Q: The target is a glyoxalase/bleomycin resistance/dioxygenase family protein from Pseudomonas aeruginosa, and the binder is a nanobody.

Target sequence: MHASGMVLYVADLEKMARFYGQAFDLAISAGDHEHRVLCGEAFELVLLVTPAAQRAQATGQGARRGNCAIKPVFFVADLALLRRRLATLGGSLAPPEQAWSFAGHQVCDAIDPEGNVLQLRMPLRD

Starting nanobody: QVQLQESGGGLVQAGGSLRLSCAASGNISSTSSKGWYRQAPGKEREFVAAIYSDGDTDYADSVKGRFTISRDNAKNTVYLQMNSLKPEDTAVYYCASANGKYWGQGTQVTVSS

Co-folded model of the target and the binder:
């Protein structure tokens, strides 16, 4: 049973499913041509293709969505590794000089392939 | 309860080989992404190798061509084959889950010249 979840509206289902699944180790548990369900240990992410998301990508409005009131958080073992991995998956992680510390973690913002801003947190281990 | 357990470390001469194992248990899926990290005395922990759920792999430049990460899903175990070992590979090697939630206790690798 999941403790939490999120629905994300997407334009490119396969690219976004690959990004979130491979970047954050979320397993595909269900889906069709218009949606995909990705599951972590206690978290469920549903990707849903919508015409509005497709229009946003077509007009360039999704390049970086800096005005969103919501910033999802994902925990990772190593920010430097994720910086390389995200680039291969069509996203990006901000340069190391833009990272900061919060609650025992090194924290840095990332952008997914459709311009959504997320926060990655790496535990400080020493 | 230990969720990740490394084994296979030891003392080896330069040019030699070792194979490290990382046995996962509990809530850690056999197909989940896992990585190897190492920490030498007085240095920060550094990335060594990763294997992703799709089977793709990644390596630090310093070990590329010498080390190979692999997985046996039936045994819920990830391996690090280390060949052509150098004294600078001396470190404690840690296995970790992709989200950094689970880390093993580490296994010592010492490479003598």
């Amino acid at each position: 049973m999941h403790a939490s979840g999120m629905v994300l509206y997407v334009a490119d289902l396969e690219k976004m499913a690959r990004f979130y699944g491979q970047a954050f180790d979320l397993a595909i548990s269900a889906g069709d041509h218009e949606h995909r369900v990705l599951c972590g240990e206690a978290f469920e992410l549903v990707l849903l293709v919508t015409p509005a998301a497709q229009r946003a990508q077509a007009t360039g409005q999704g390049a970086r969505r800096g005005n969103c009131a919501i910033k999802p958080v994902f925990f990772v073992a190593d920010l430097a590794l994720l910086r390389r991995r995200l680039a291969t998956l069509g996203g990006s992680l901000a340069p190391p000089e833009q990272a900061w510390s919060f609650a025992g973690h090194q924290v840095c913002d990332a952008i997914d392939p459709e311009g959504n801003v997320l926060q990655l947190r790496m535990p400080l281990r020493d | 309860q230990v969720q990740l357990q490394e084994s296979g470390g030891g003392l080896v001469q330069a040019g030699g080989s070792l194979r490290l194992s990382c046995a996962a248990s509990g809530n850690i899926s056999s197909t989940s992404s896992k990585g190897w990290y190492r920490q030498a005395p007085g240095k920060e922990r550094e990335f060594v190798a990763a294997i992703y759920s799709d089977g793709d792999t990644d390596y630090a430049d310093s070990v590329k061509g010498r080390f190979t990460i692999s997985r046996d899903n039936a045994k819920n175990t990830v391996y690090l084959q280390m060949n052509s070992l150098k004294p600078e590979d001396t470190a404690v090697y840690y296995c970790a889950s992709a989200n950094g939630k689970y880390w093993g206790q580490g296994t010592q690798v010492t490479v003598s010249s």

What is the site like?

A: It takes in helical target residues, including Gln22, Leu81, Leu82, Arg84 and Arg85, a stretch of strand at Phe75 and Val76, and loop residues such as Asp25, Glu41, Ala77, Asp78 and Arg125. All structures and effects on binding described here are computed predictions, with none measured in a laboratory. Numbering runs sequentially along each chain and follows no antibody scheme.

Q: With the starting nanobody as the parent sequence, what does Tyr59Gln in CDR2 do?

A: Predicted binding is essentially unchanged, so the parent sequence stays. The tyrosine only grazes target Arg84, while Gln59 makes a backbone hydrogen bond to it. Elsewhere, binder Trp103 loses its contact with target Arg125, and the two changes may offset each other.

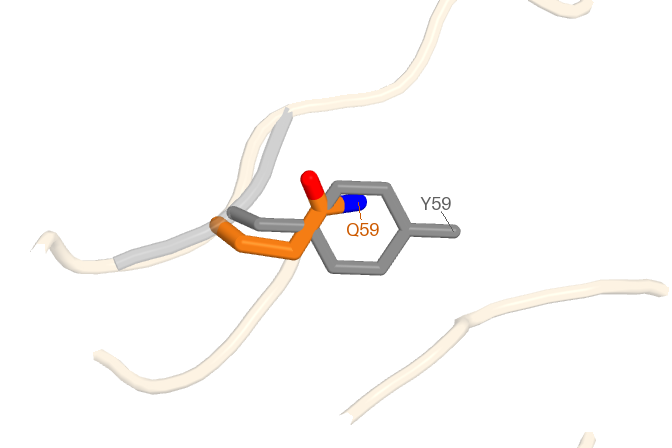
Tyr59Gln is shown with the old side chain gray and the new one orange; target residues, blue in close-ups, are too distant to be drawn here. In every panel, a dashed line is a polar contact in that particular model; the text follows the consensus of the predictions, so the two can differ.

Q: What about Gly100Ser in CDR3?

A: This mutant scores far below the parent sequence. Gly100 lies at the edge of contact with target Val76, Ala77, Pro123 and Arg125, and with serine the nanobody cannot be placed reliably. The loop may need glycine's small size or its unusual backbone freedom.

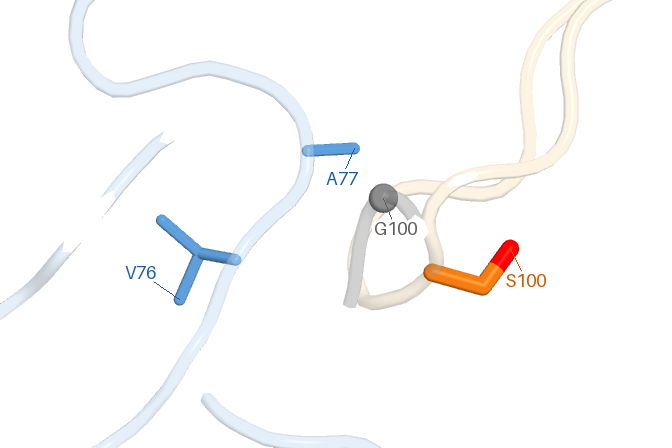
Gly100Ser is shown beside target Val76 and Ala77.

Q: And Tyr102Asp, in the same loop?

A: It is expected to hurt. Tyr102 hydrogen bonds to target Glu41, whereas aspartate finds no lasting partner, and binder Trp103 also loses its packing against target Arg125. A short, negative side chain is probably a poor match for a glutamate.

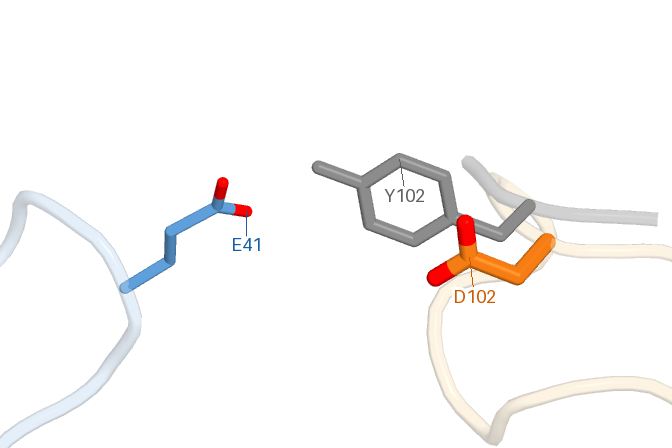
Tyr102Asp is shown with target Glu41.

Q: How does Tyr52Phe in CDR2 fare?

A: Predicted binding is improved, and this mutant becomes the parent sequence. Tyrosine rests against target Arg85, while phenylalanine rests against both Arg85 and Leu81. Removing the hydroxyl plausibly lets the ring settle onto the nonpolar surface formed by the leucine and the arginine's carbon chain.

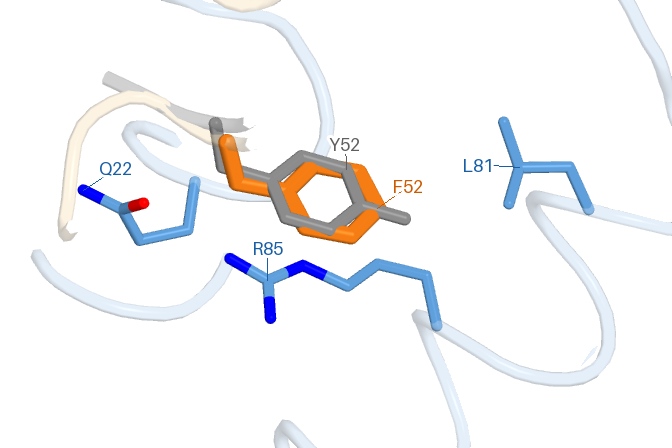
Tyr52Phe appears with target Gln22, Leu81 and Arg85.

Q: What happens with Asn99Arg in CDR3?

A: The predicted effect is negative. Asn99 only brushes target Phe75, Val76 and Ala77. Arginine forms a salt bridge with target Glu41, and binder Tyr37 gains a hydrogen bond to target Asp78. Both look favorable, so the contacts do not explain the loss.

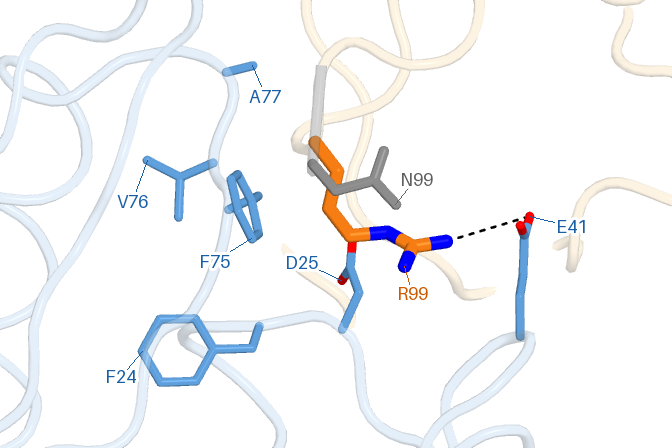
Asn99Arg is shown among target residues including Glu41, Phe75, Val76 and Ala77.

Q: What does Ser53Met in CDR2 do?

A: It is expected to help, and it joins Phe52 in the parent sequence. Serine's hydrogen bond to target Gln22 gives way to methionine lying against Gln22 and Asp25. The longer, flexible side chain may cover enough surface to outweigh that bond.

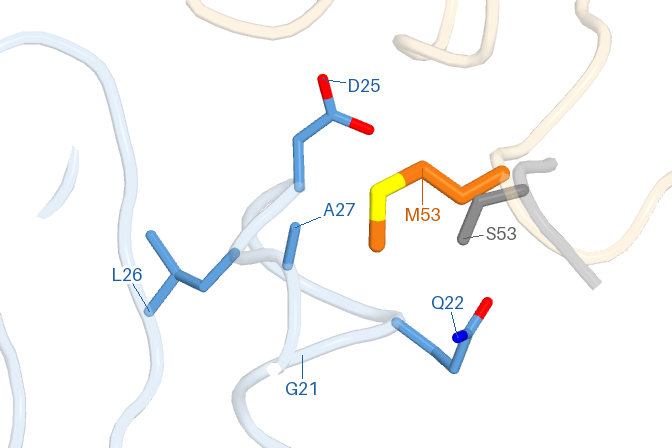
Ser53Met appears with target Gly21, Gln22, Asp25, Leu26 and Ala27.

Q: And Ser33Thr in CDR1?

A: It scores below the parent sequence and is set aside. Both residues hydrogen bond to target Asp25 through backbone and side chain, but binder Tyr37 loses its packing against target Ala77. Threonine's extra methyl group may shift the fit nearby.

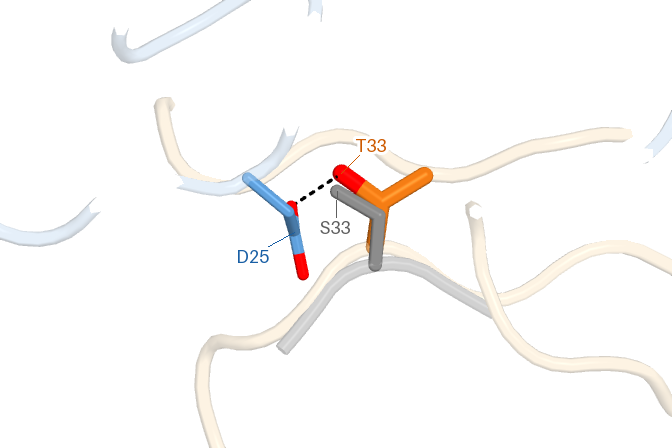
Ser33Thr is shown next to target Asp25.

Q: What about Asn99Tyr?

A: Predicted binding is sharply reduced. Like the asparagine, tyrosine makes only glancing contacts, in its case with target Asp25 and Ala77. Binder Tyr37 gains a hydrogen bond to target Asp78, but target Ala77 loses both its packing with Tyr37 and its backbone-to-backbone hydrogen bond with binder Ala98. The bulky ring seems to push CDR3 out of position.

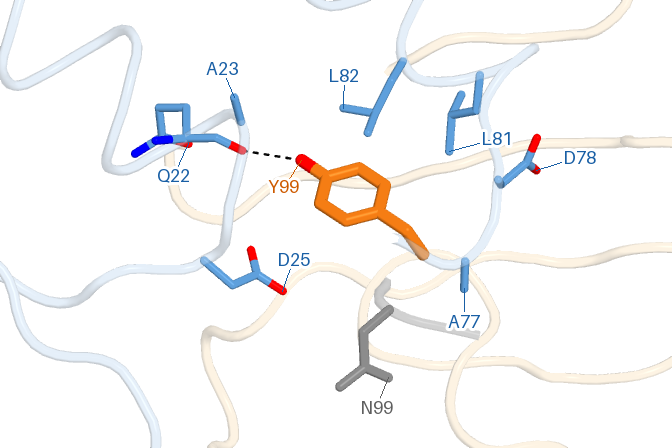
Asn99Tyr is shown near target Asp25, Ala77 and Asp78, with the old binder laid onto the new pose.

Q: How does Asp56Ser in CDR2 compare?

A: The predicted effect is about neutral, and the parent sequence keeps aspartate. A salt bridge with target Arg85 becomes a hydrogen bond to the same residue. A neutral polar partner may suffice because binder Asp54 also pairs with that arginine.

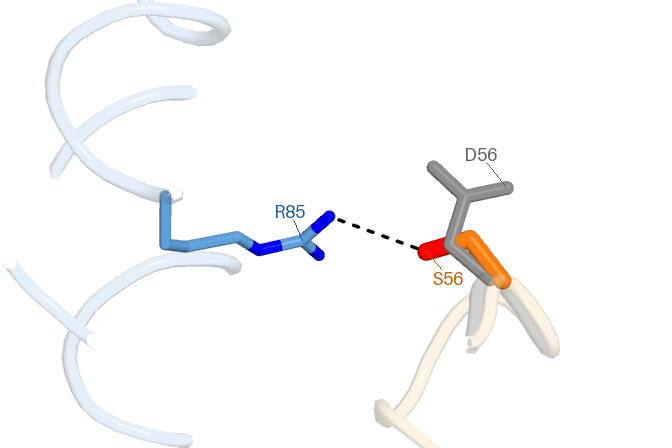
Asp56Ser is shown with target Arg85.

Q: What does Met53Asp do?

A: It is expected to hurt a great deal. Methionine lies against target Gln22 and Asp25, while the aspartate mutant has no dependable modelled position. Placing a negative charge near Asp25, and giving up the packing too, is a likely cause.

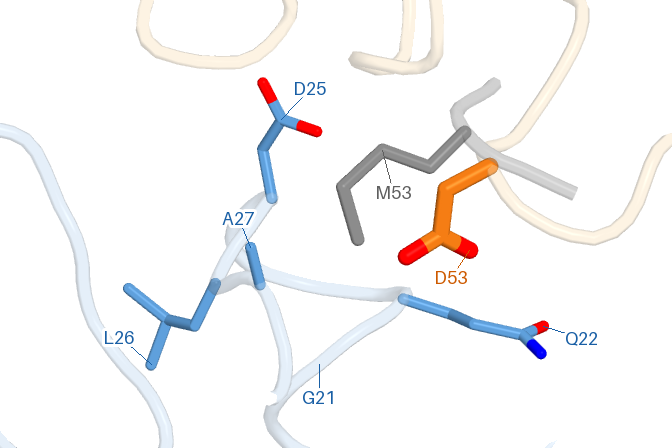
Met53Asp appears among target residues including Gln22 and Asp25.

Q: And the double swap Asp54Ile/Asp56Tyr in CDR2?

A: It scores far below the parent sequence, and no trustworthy complex emerges. Both aspartates form salt bridges with target Arg85, and Asp54 also meets target Gln22 through packing and a backbone hydrogen bond. Losing both charges or adding bulk could be responsible, and neither swap can be blamed individually.

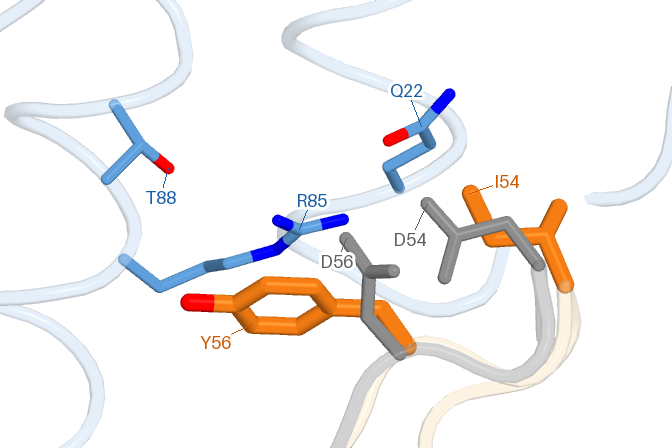
Asp54Ile/Asp56Tyr is shown with target Gln22, Arg85 and Thr88.

Q: What happens with Met53Tyr?

A: The predicted effect is strongly negative. Tyrosine leans on target Ala27 in place of Gln22 and Asp25. Size alone is apparently not enough, and a rigid ring may be unable to follow the surface as methionine does.

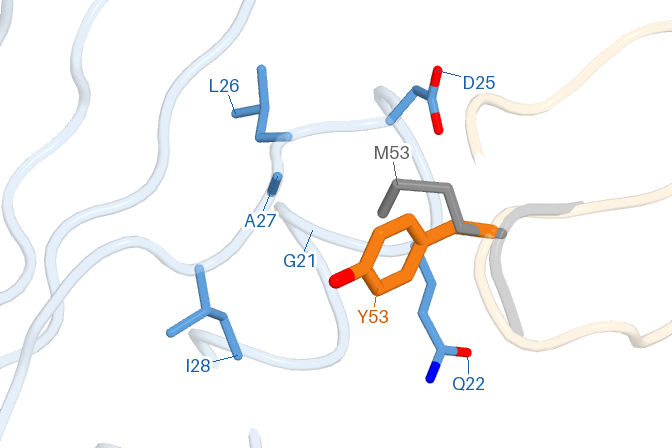
Met53Tyr is shown among target residues including Gln22, Asp25 and Ala27.

Q: How about Phe52Lys?

A: Predicted binding is greatly reduced. Phenylalanine covers target Leu81 and Arg85, whereas lysine leaves the nanobody's placement uncertain. The swap removes a flat, nonpolar face and probably brings a positive charge close to the arginine.

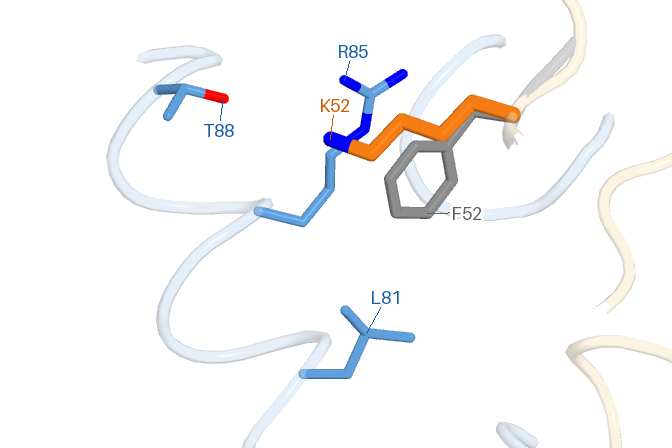
Phe52Lys is laid onto the earlier design's pose, beside target Leu81, Arg85 and Thr88.

Q: What about Phe52Tyr, now that Met53 is present?

A: Restoring tyrosine is expected to hurt considerably. The ring keeps its contact with target Arg85 but loses Leu81, and a new contact between binder Met53 and target Gly21 does not compensate. This again suggests that the hydroxyl keeps the ring from the leucine.

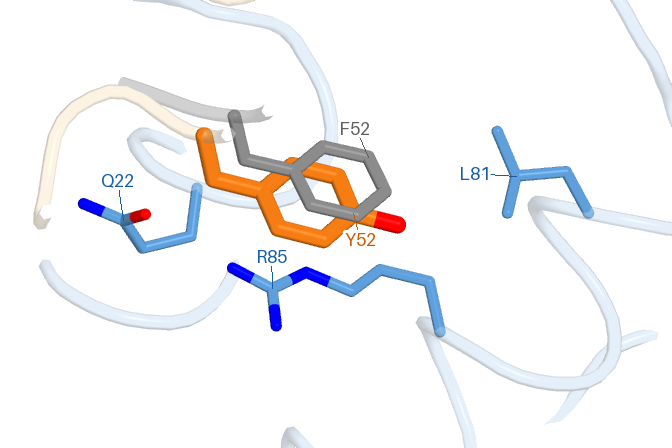
Phe52Tyr appears with target Gln22, Leu81 and Arg85.

Q: How does Phe52Leu/Asp58Ile in CDR2 fare?

A: The pair scores far below the parent sequence, with no reliable binding arrangement. It removes the ring that sits on target Leu81 and Arg85, along with an aspartate that touches Leu81 and forms a salt bridge with target Arg84. Either loss could matter, so this does not show how leucine alone would fare.

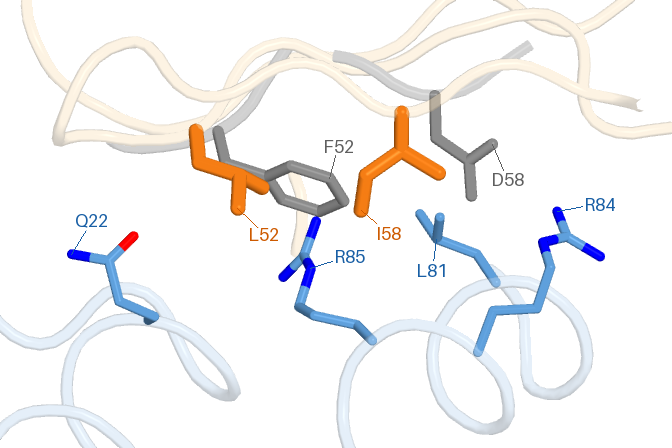
Phe52Leu/Asp58Ile is shown with target Gln22, Leu81, Arg84 and Arg85.

Q: And Phe52Gln?

A: Here the predicted effect is large and negative. Glutamine still lies against target Arg85 but misses Leu81. Binder Ala50 also loses Leu81, and binder Asp54 loses its packing and backbone hydrogen bond with target Gln22. The phenyl ring may therefore help seat its CDR2 neighbors.

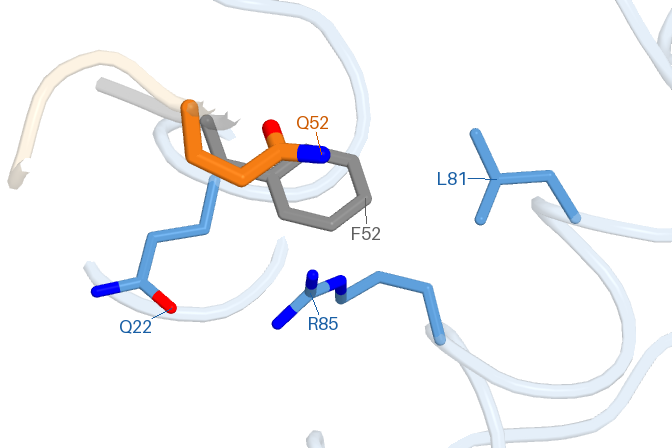
Phe52Gln is shown beside target Gln22, Leu81 and Arg85.

Q: What does Ser33Thr/Ala98Ile do, across CDR1 and CDR3?

A: It scores above the parent sequence and replaces it. Thr33 keeps serine's hydrogen bonds to target Asp25. Ile98 retains alanine's packing against Asp25 and its backbone bond with target Ala77, and also reaches target Leu82. Binder Tyr37 trades contact with Ala77 for a hydrogen bond to target Asp78. Since Ser33Thr alone scores below the same parent sequence, the gain probably comes from Ile98 and its added hydrophobic contact, though no mutant carries Ala98Ile without Thr33.

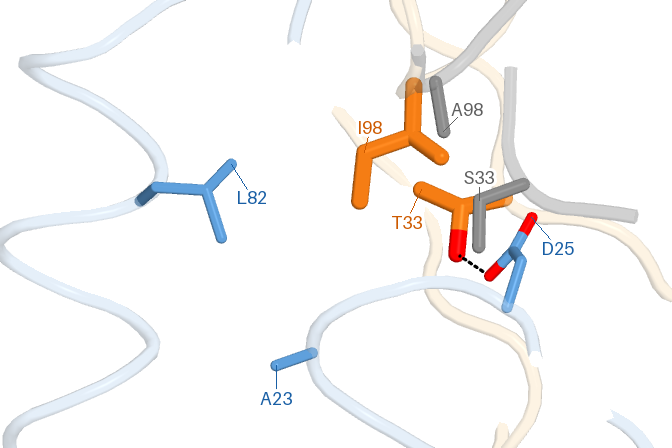
Ser33Thr/Ala98Ile appears with target Ala23, Asp25 and Leu82.

Q: What about Ser32Pro in CDR1?

A: Predicted binding is about unchanged, and the swap is not carried forward. Proline sits against target Asp25, which serine only skims. Binder Ser30 and Tyr102 gain packing with target Glu41, as does binder Met53 with target Gln22. The contacts leave it unclear why these additions bring no benefit.

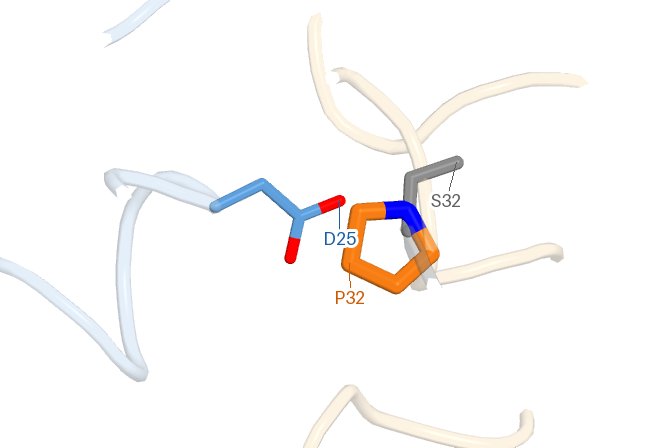
Ser32Pro is shown next to target Asp25.

Q: And Phe52Asn?

A: That swap is expected to hurt badly. With the ring gone from target Leu81 and Arg85, the nanobody has no convincing placement. Asparagine is probably too short and polar to cover that surface.

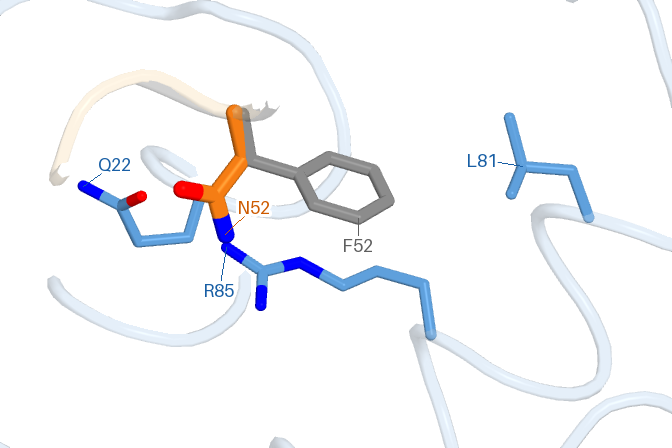
Phe52Asn is laid onto the earlier design's pose, beside target Gln22, Leu81 and Arg85.

Q: Which design comes out best overall?

A: The one carrying Ser33Thr/Tyr52Phe/Ser53Met/Ala98Ile. It scores far above the starting nanobody, and its interface is predicted with confidence.

Its sequence: QVQLQESGGGLVQAGGSLRLSCAASGNISSTSTKGWYRQAPGKEREFVAAIFMDGDTDYADSVKGRFTISRDNAKNTVYLQMNSLKPEDTAVYYCASINGKYWGQGTQVTVSS

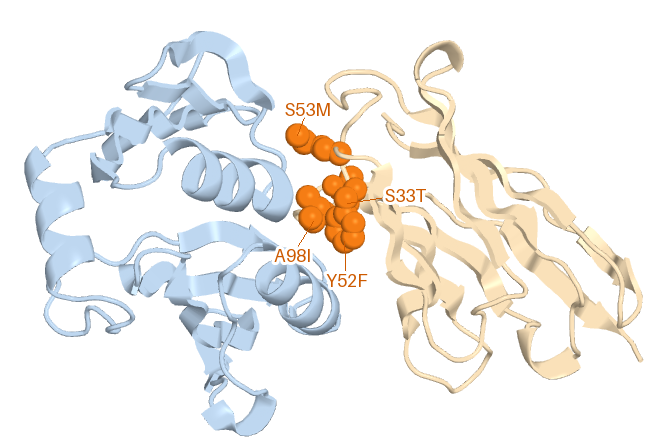
The whole final complex is shown with the target pale blue, the binder pale orange and the side chains that differ from the start as orange spheres.

Q: What does this target want from a binder?

A: The predictions favor nonpolar cover for target Leu81 and Leu82, surrounded by polar partners. Binder Phe47, Ala50 and Phe52 cover Leu81, and Ile98 reaches Leu82 while keeping a backbone bond to target Ala77. Among the side chains tried, phenylalanine suits position 52 best, and flexible methionine suits position 53, beside target Asp25.

Around that patch, the favored design pairs binder Asp54 and Asp56 with target Arg85, and binder Asp58 with target Arg84, although serine does about as well at 56. A small hydroxyl side chain at binder position 33 bonds to target Asp25, binder Tyr37 meets target Asp78, and binder Lys101 and Tyr102 engage target Glu41.

On the binder, the predictions disfavor polar or charged side chains at 52, even tyrosine, as well as aspartate or tyrosine at 53 and aspartate at 102. They also disfavor replacing Asp54 and Asp56 together with bulky, uncharged residues, or Phe52 and Asp58 together with aliphatic ones. In CDR3 they favor keeping Asn99 and Gly100, where contact is light but every larger replacement tried is expected to hurt.